A glutamate stands out on the face of HPr considered here, a negative charge at the edge of a largely nonpolar patch of prolines, alanines, leucines and an isoleucine. The target, HPr, is a phosphocarrier protein from Bacillota, and the binder is a helical minibinder of 92 residues. All structures and outcomes described here are computed, and none has been checked by experiment.

Target sequence: MHTVRLESRYGAADGLTPPIAAKIAECASKYKAHLSIVAGGRMTQIESLISVLSMDLRRGLPLTIVAEGPDAEAAAEDMRKLIEG

Starting binder: SDERERKETIGFLLLAALEEGRREGWMSEDLARFAEKNLKKFRRLFLEDLEKFEEAFEKLFKKHPEELKELFKKAAEKYPEFQPAYDYVMSR

Predicted starting complex, target first:
Amino acid sequence: MHTVRLESRYGAADGLTPPIAAKIAECASKYKAHLSIVAGGRMTQIESLISVLSMDLRRGLPLTIVAEGPDAEAAAEDMRKLIEG
Amino acid sequence: SDERERKETIGFLLLAALEEGRREGWMSEDLARFAEKNLKKFRRLFLEDLEKFEEAFEKLFKKHPEELKELFKKAAEKYPEFQPAYDYVMSR
């Protein structure tokens, strides 16, 4: 299984809003890879809209995007661009 | 605006509860088939045109009013975060 870890920072000034949470879930759904975000020492799997909204992401918060699967590199890079704004 | 933000929050929770209901098997066969064919479109509408998403949801609600009320009740019982979506549909 191919695993990619990308370091990033959350970019949106108003934190994690419902529209951004929906975009994160939509981005993840385009790939076969399994994506997670590690922030504040907690790992959140991006598997449903409600699980994504539960994250406490704020502007500037360092995080790691973890992707596992055949298209993990493309998935992680696409997610990083979305996360950074 | 505060009103747009409120609509975005409600719309998101409506969409999320439909996805949860499909995943959990809380839907009748007819609603489950509709969701399988159309939830991706609903997500796209939410992201691109909130007003059209609201119109599409109203059409779905009018077809399945009691089933959707029960579905949103189950969602709110499982996750308190869904309470505003349940309150919204009950006010309709």

That glutamate is the target's E26, and it forms a salt bridge with R43 on the binder's second helix. The binder's F46 and L47 lie against the target's A22, while its first helix covers the target's P18, P19, L49 and L53. Each variant makes one substitution in the template, meaning the best design so far.

## L47I

L47I, on the binder's second helix, is expected to give a much stronger binder than the starting design. Isoleucine touches the same target residues as leucine: A22, K23 and E26. The gains are nearby, where the binder's R43 adds a hydrogen bond to the target's S29 and its F46 reaches the target's P18. Moving the branch closer to the backbone may let the helix seat better. This variant becomes the template.

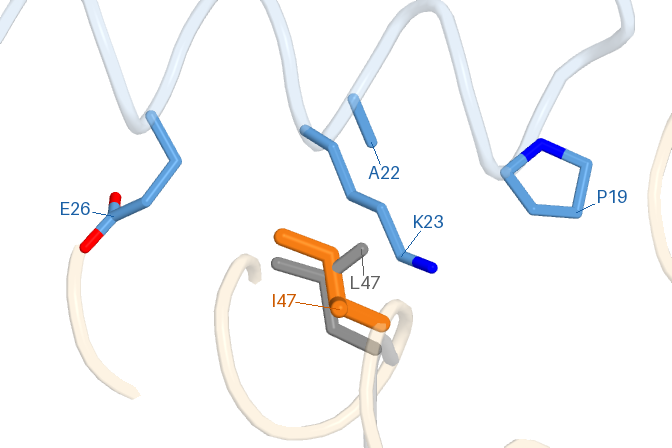
L47I beside the target's P19, A22, K23 and E26, with the old side chain gray, the new one orange and target residues blue. Only one of the repeated predictions is pictured each time, with dashes for its possible hydrogen bonds; the discussion ignores those that don't recur across predictions.

## I47F

With I47F, the design is expected to be a much weaker binder. Isoleucine fits against the target's A22, K23 and E26, whereas the phenylalanine variant has no reliable docked position. The ring is probably too bulky for a spot where the helices approach closely.

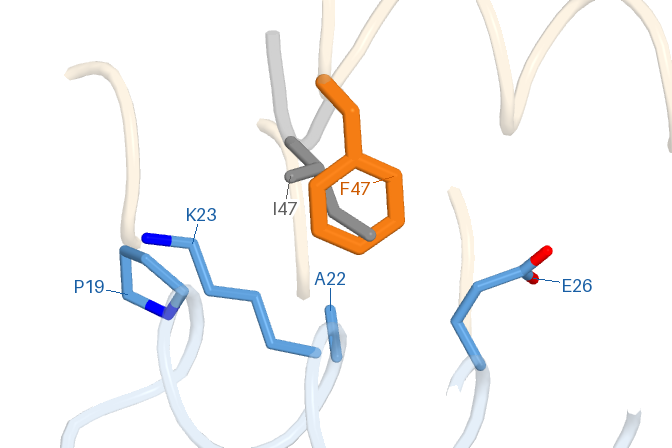
I47F with the target's P19, A22, K23 and E26.

## R44N

Much weaker binding is predicted for R44N. In the template, the binder's R44 lies against the target's E26 and makes a second salt bridge to it. Asparagine is short and neutral, and the complex becomes uncertain, which suggests that this charge pair helps hold the binder in place.

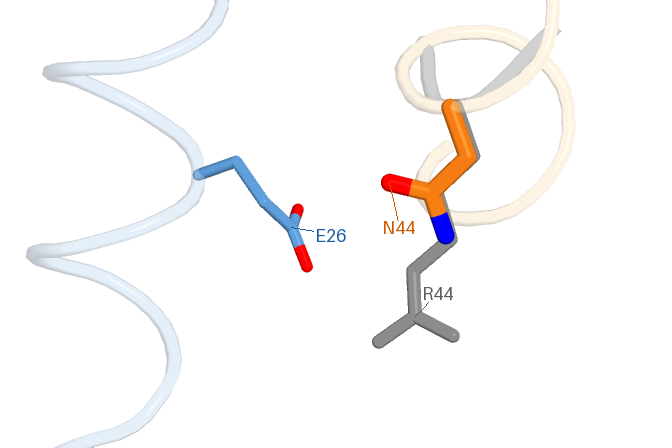
R44N and the target's E26.

## E8M

E8M, in the binder's first helix, is expected to make a much weaker binder. Both glutamate and methionine rest on the target's P19, so the contacts do not explain the loss. A more hydrophobic side chain is no automatic gain, even beside a proline ring.

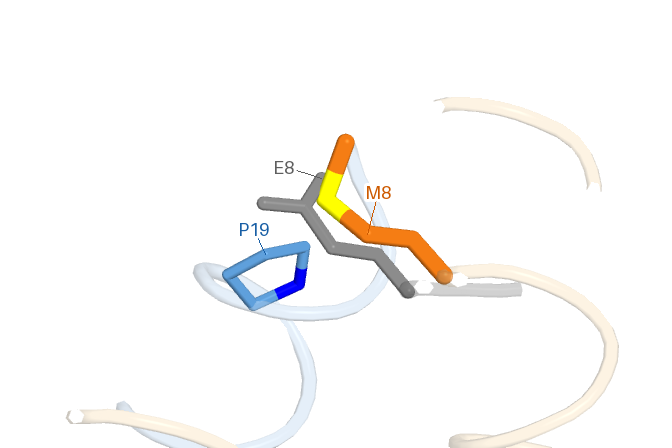
E8M next to the target's P19.

## F46M

The F46M variant is expected to bind much more weakly. The binder's phenylalanine covers the target's P18 and A22, and with methionine no dependable arrangement of the two proteins emerges. A flexible chain may be a poor replacement for a flat, rigid ring.

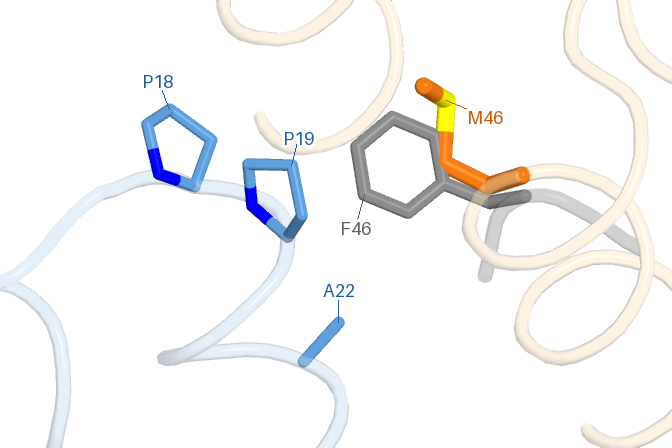
F46M, laid onto the template's pose, with the target's P18, P19 and A22.

## F12V

F12V is expected to yield a much stronger binder. Phenylalanine at this first-helix position spans the target's P18, A21, A22, L49 and L53; valine keeps only P18, L49 and L53. Elsewhere, the binder's E8 gains the target's P18 and its R43 gains the target's A25, while its E19 slips off the target's L49. The large ring may have been propping the surfaces apart despite its wider reach. V12 joins I47 in the template.

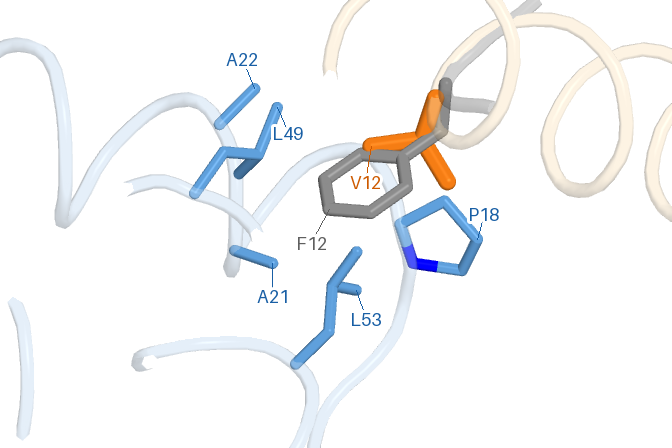
F12V among the target's P18, A21, A22, L49 and L53.

## L15D

A much weaker binder is expected from L15D. The binder's L15 sits against the target's L49, a simple pairing of two nonpolar side chains, and the aspartate variant cannot be placed with confidence. Burying a carboxylate against leucine would cost it water without offering a polar partner.

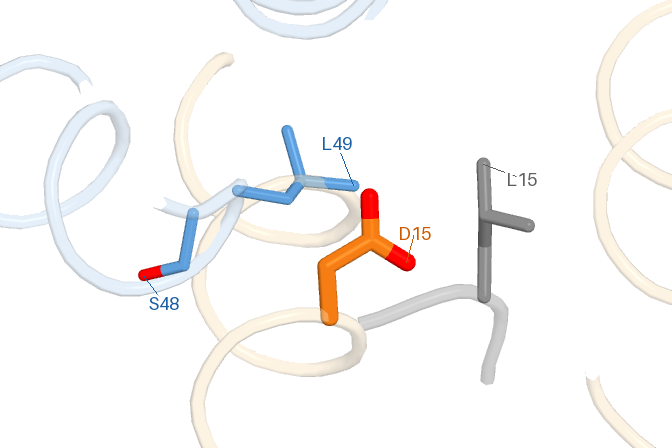
L15D, superimposed on the template's pose, near the target's S48 and L49.

## L13F

L13F is expected to be a much weaker binder than the template. The binder's leucine only grazes the target's L53, and phenylalanine makes fuller contact with it, so the loss is not evident from the contacts. The ring might disturb packing within the binder itself.

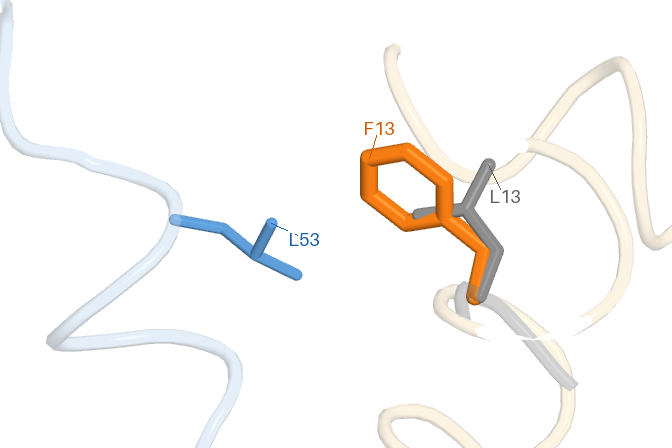
L13F and the target's L53.

## F46I

For F46I, the prediction is much weaker binding. Phenylalanine's contacts with the target's P18 and A22 give way to a complex with no well-defined geometry. Isoleucine suits the binder's neighbouring position 47, but here it probably lacks the ring's reach and breadth.

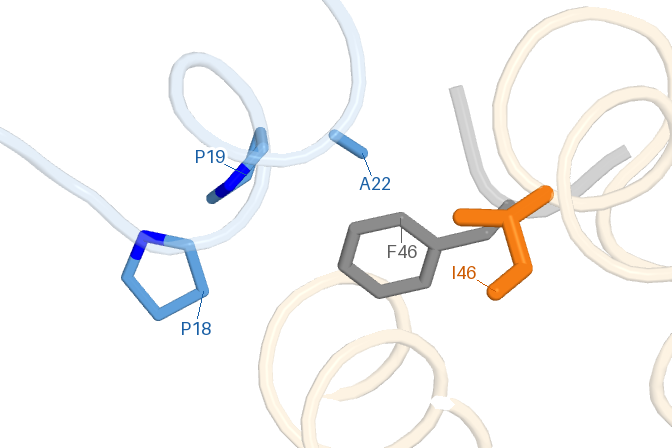
F46I with the target's P18, P19 and A22.

## T9F

T9F is expected to produce a weaker binder. Threonine, on the binder's first helix, only brushes the target's P18, and phenylalanine does no more. The added bulk buys no new packing, though the contacts do not reveal why it should hurt.

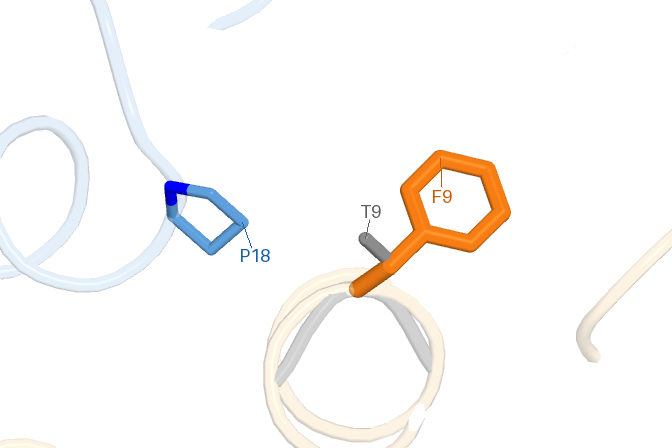
T9F beside the target's P18.

## F46L

With F46L, a much weaker binder is expected. Leucine replaces the ring lying over the target's P18 and A22, and the binder's placement becomes uncertain, as with methionine and isoleucine. Hydrophobicity alone seems insufficient here.

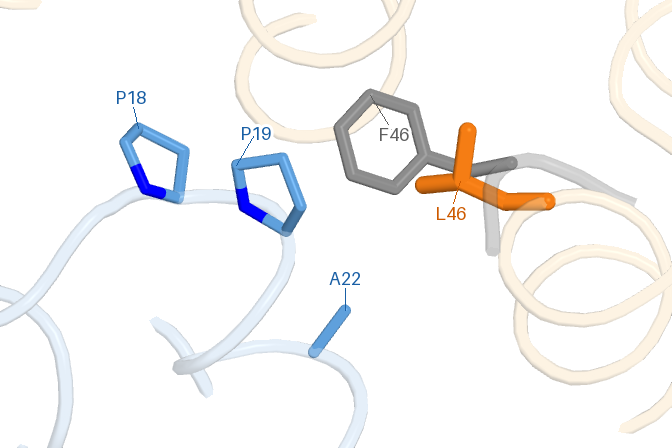
F46L near the target's P18, P19 and A22.

## E81M

E81M, on the binder's fifth helix, is expected to make a stronger binder. Glutamate has no consistent contact with the target, whereas methionine reaches the target's L53. A flexible, nonpolar side chain plausibly extends the hydrophobic interface at its rim. M81 is carried forward with V12 and I47.

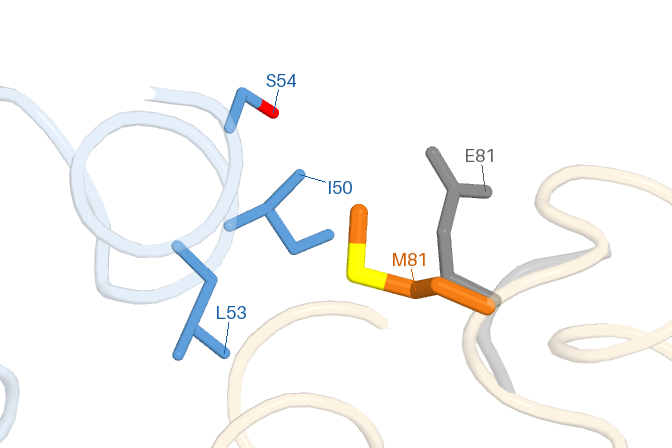
E81M with the target's I50, L53 and S54.

## V12L

The V12L variant is expected to be a much weaker binder. Leucine keeps valine's contacts with the target's P18, L49 and L53 and adds A22. The binder's E19 also returns to the target's L49, and its M81 picks up the target's I50. The A22 and E19 contacts were also present with phenylalanine, so both larger residues may impose a similar, less favorable seating of the helix.

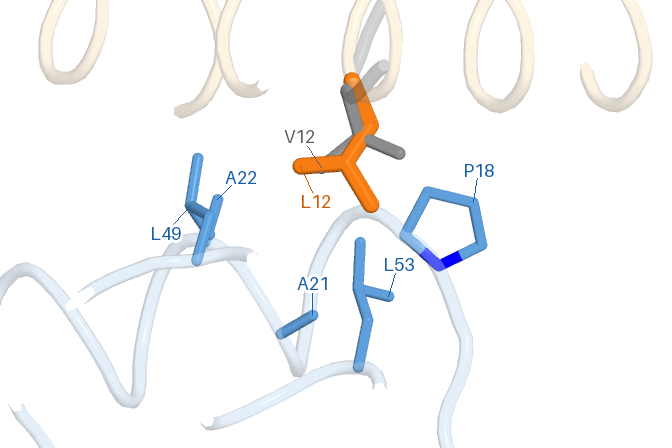
V12L among the target's P18, A21, A22, L49 and L53.

## F46Q

F46Q is expected to leave the design a much weaker binder. Where phenylalanine covers the target's P18 and A22, polar glutamine just skims A22. The effect spreads to the first helix: the binder's E8 loses the target's P18 and P19, and its V12 loses the target's L53. This suggests that the ring helps position both helices.

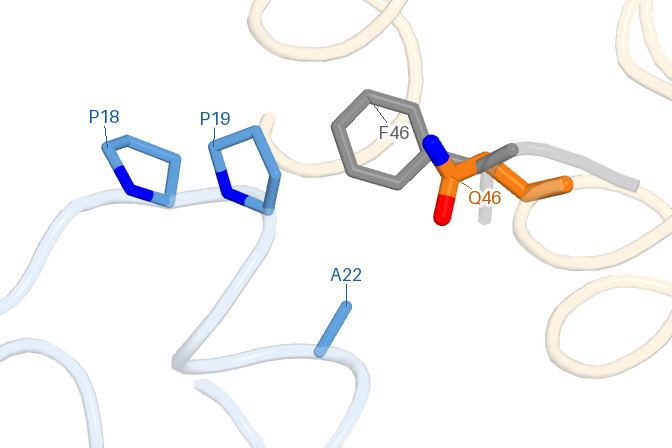
F46Q against the target's P18, P19 and A22.

## R43K

Much weaker binding is expected of R43K. The binder's arginine lies along the target's A25 and E26, forming a salt bridge with E26 and a hydrogen bond with S29. Lysine keeps the charge but holds no lasting contact. Arginine's longer reach and broad guanidinium group probably let it serve both polar partners at once.

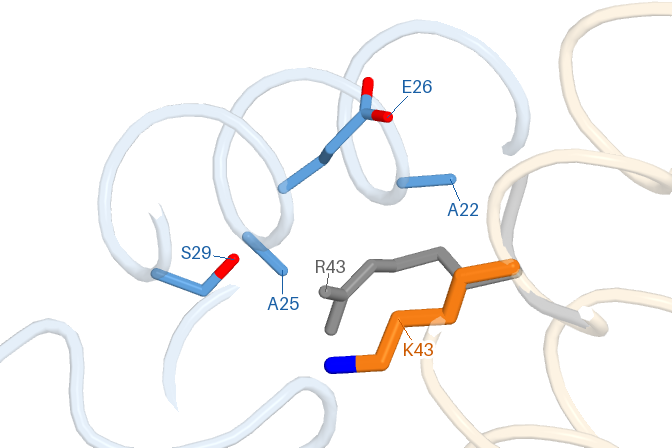
R43K with the target's A22, A25, E26 and S29.

## E8P

E8P is expected to give a much weaker binder. The binder's glutamate touches the target's P18 and P19, while proline keeps only P18. Proline also lacks the backbone NH that a helix uses for hydrogen bonding, and may distort the first helix. Since methionine kept P19 and also fared badly, that contact is unlikely to be the whole explanation.

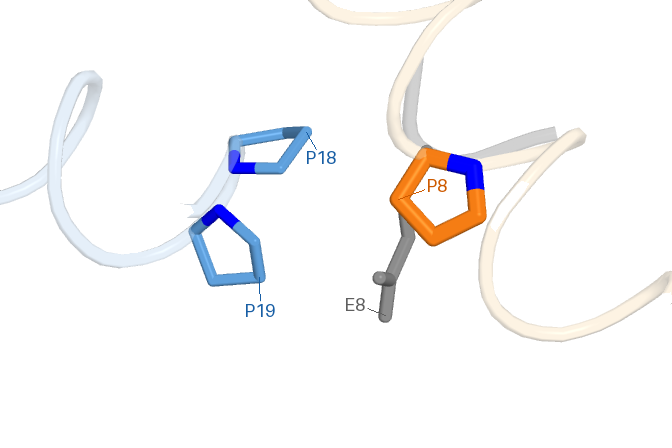
E8P beside the target's P18 and P19.

## E19M

With E19M, the expectation is a much weaker binder. The binder's glutamate makes only glancing contact with the target's L49, yet the methionine variant has no trustworthy bound position. So slight a contact does not account for the result; the charge may matter in some other way.

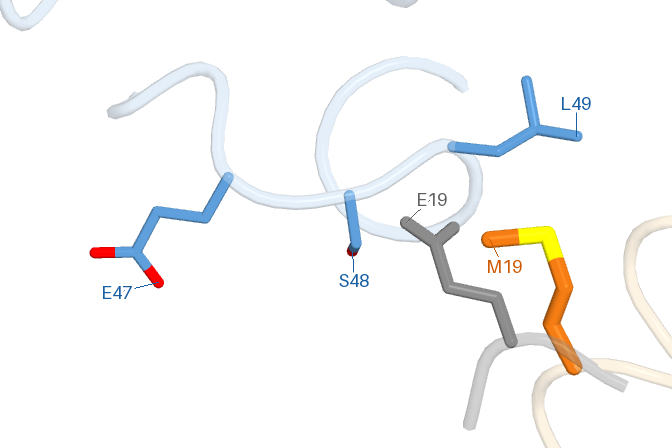
E19M near the target's E47, S48 and L49.

## What HPr wants from a binder

The best design combines F12V, L47I and E81M, and is expected to be a much stronger binder than the starting design, with a confidently modelled interface.

Final binder: SDERERKETIGVLLLAALEEGRREGWMSEDLARFAEKNLKKFRRLFIEDLEKFEEAFEKLFKKHPEELKELFKKAAEKYPMFQPAYDYVMSR

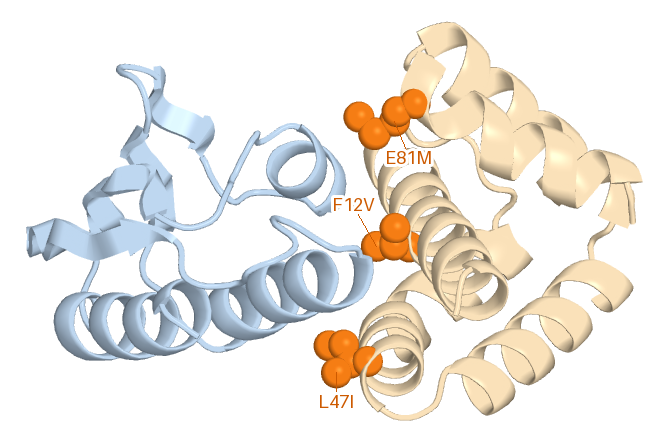
The whole final complex, with the target pale blue, the binder pale orange and the side chains that differ from the start as orange spheres.

The predictions favor a closely fitted nonpolar core with arginines at its edge. Over the target's P18 and A22, they favor phenylalanine at binder position 46, ahead of methionine, isoleucine, leucine and glutamine. On either side they favor compact, beta-branched residues: valine at binder position 12, against the target's P18, L49 and L53, and isoleucine at binder position 47, against the target's A22, K23 and E26. Leucine and phenylalanine do worse at both.

At the polar edge, the predictions favor the binder's R43 and R44 paired with the target's E26, with R43 also reaching the target's S29. Around the target's L49 and L53, they favor nonpolar partners, namely the binder's L15 and M81. The binder's A16 also meets the target's L49, and its E20, Y79 and F82 meet the target's I50, but these positions were not varied.

In the binder, the predictions argue against lysine at 43, asparagine at 44, aspartate at 15, proline at 8, phenylalanine at 9 or 13, and methionine in place of the glutamates at 8 and 19. Added bulk or extra contacts are no guarantee of stronger predicted binding to this surface, where the shape of each side chain appears to count for more.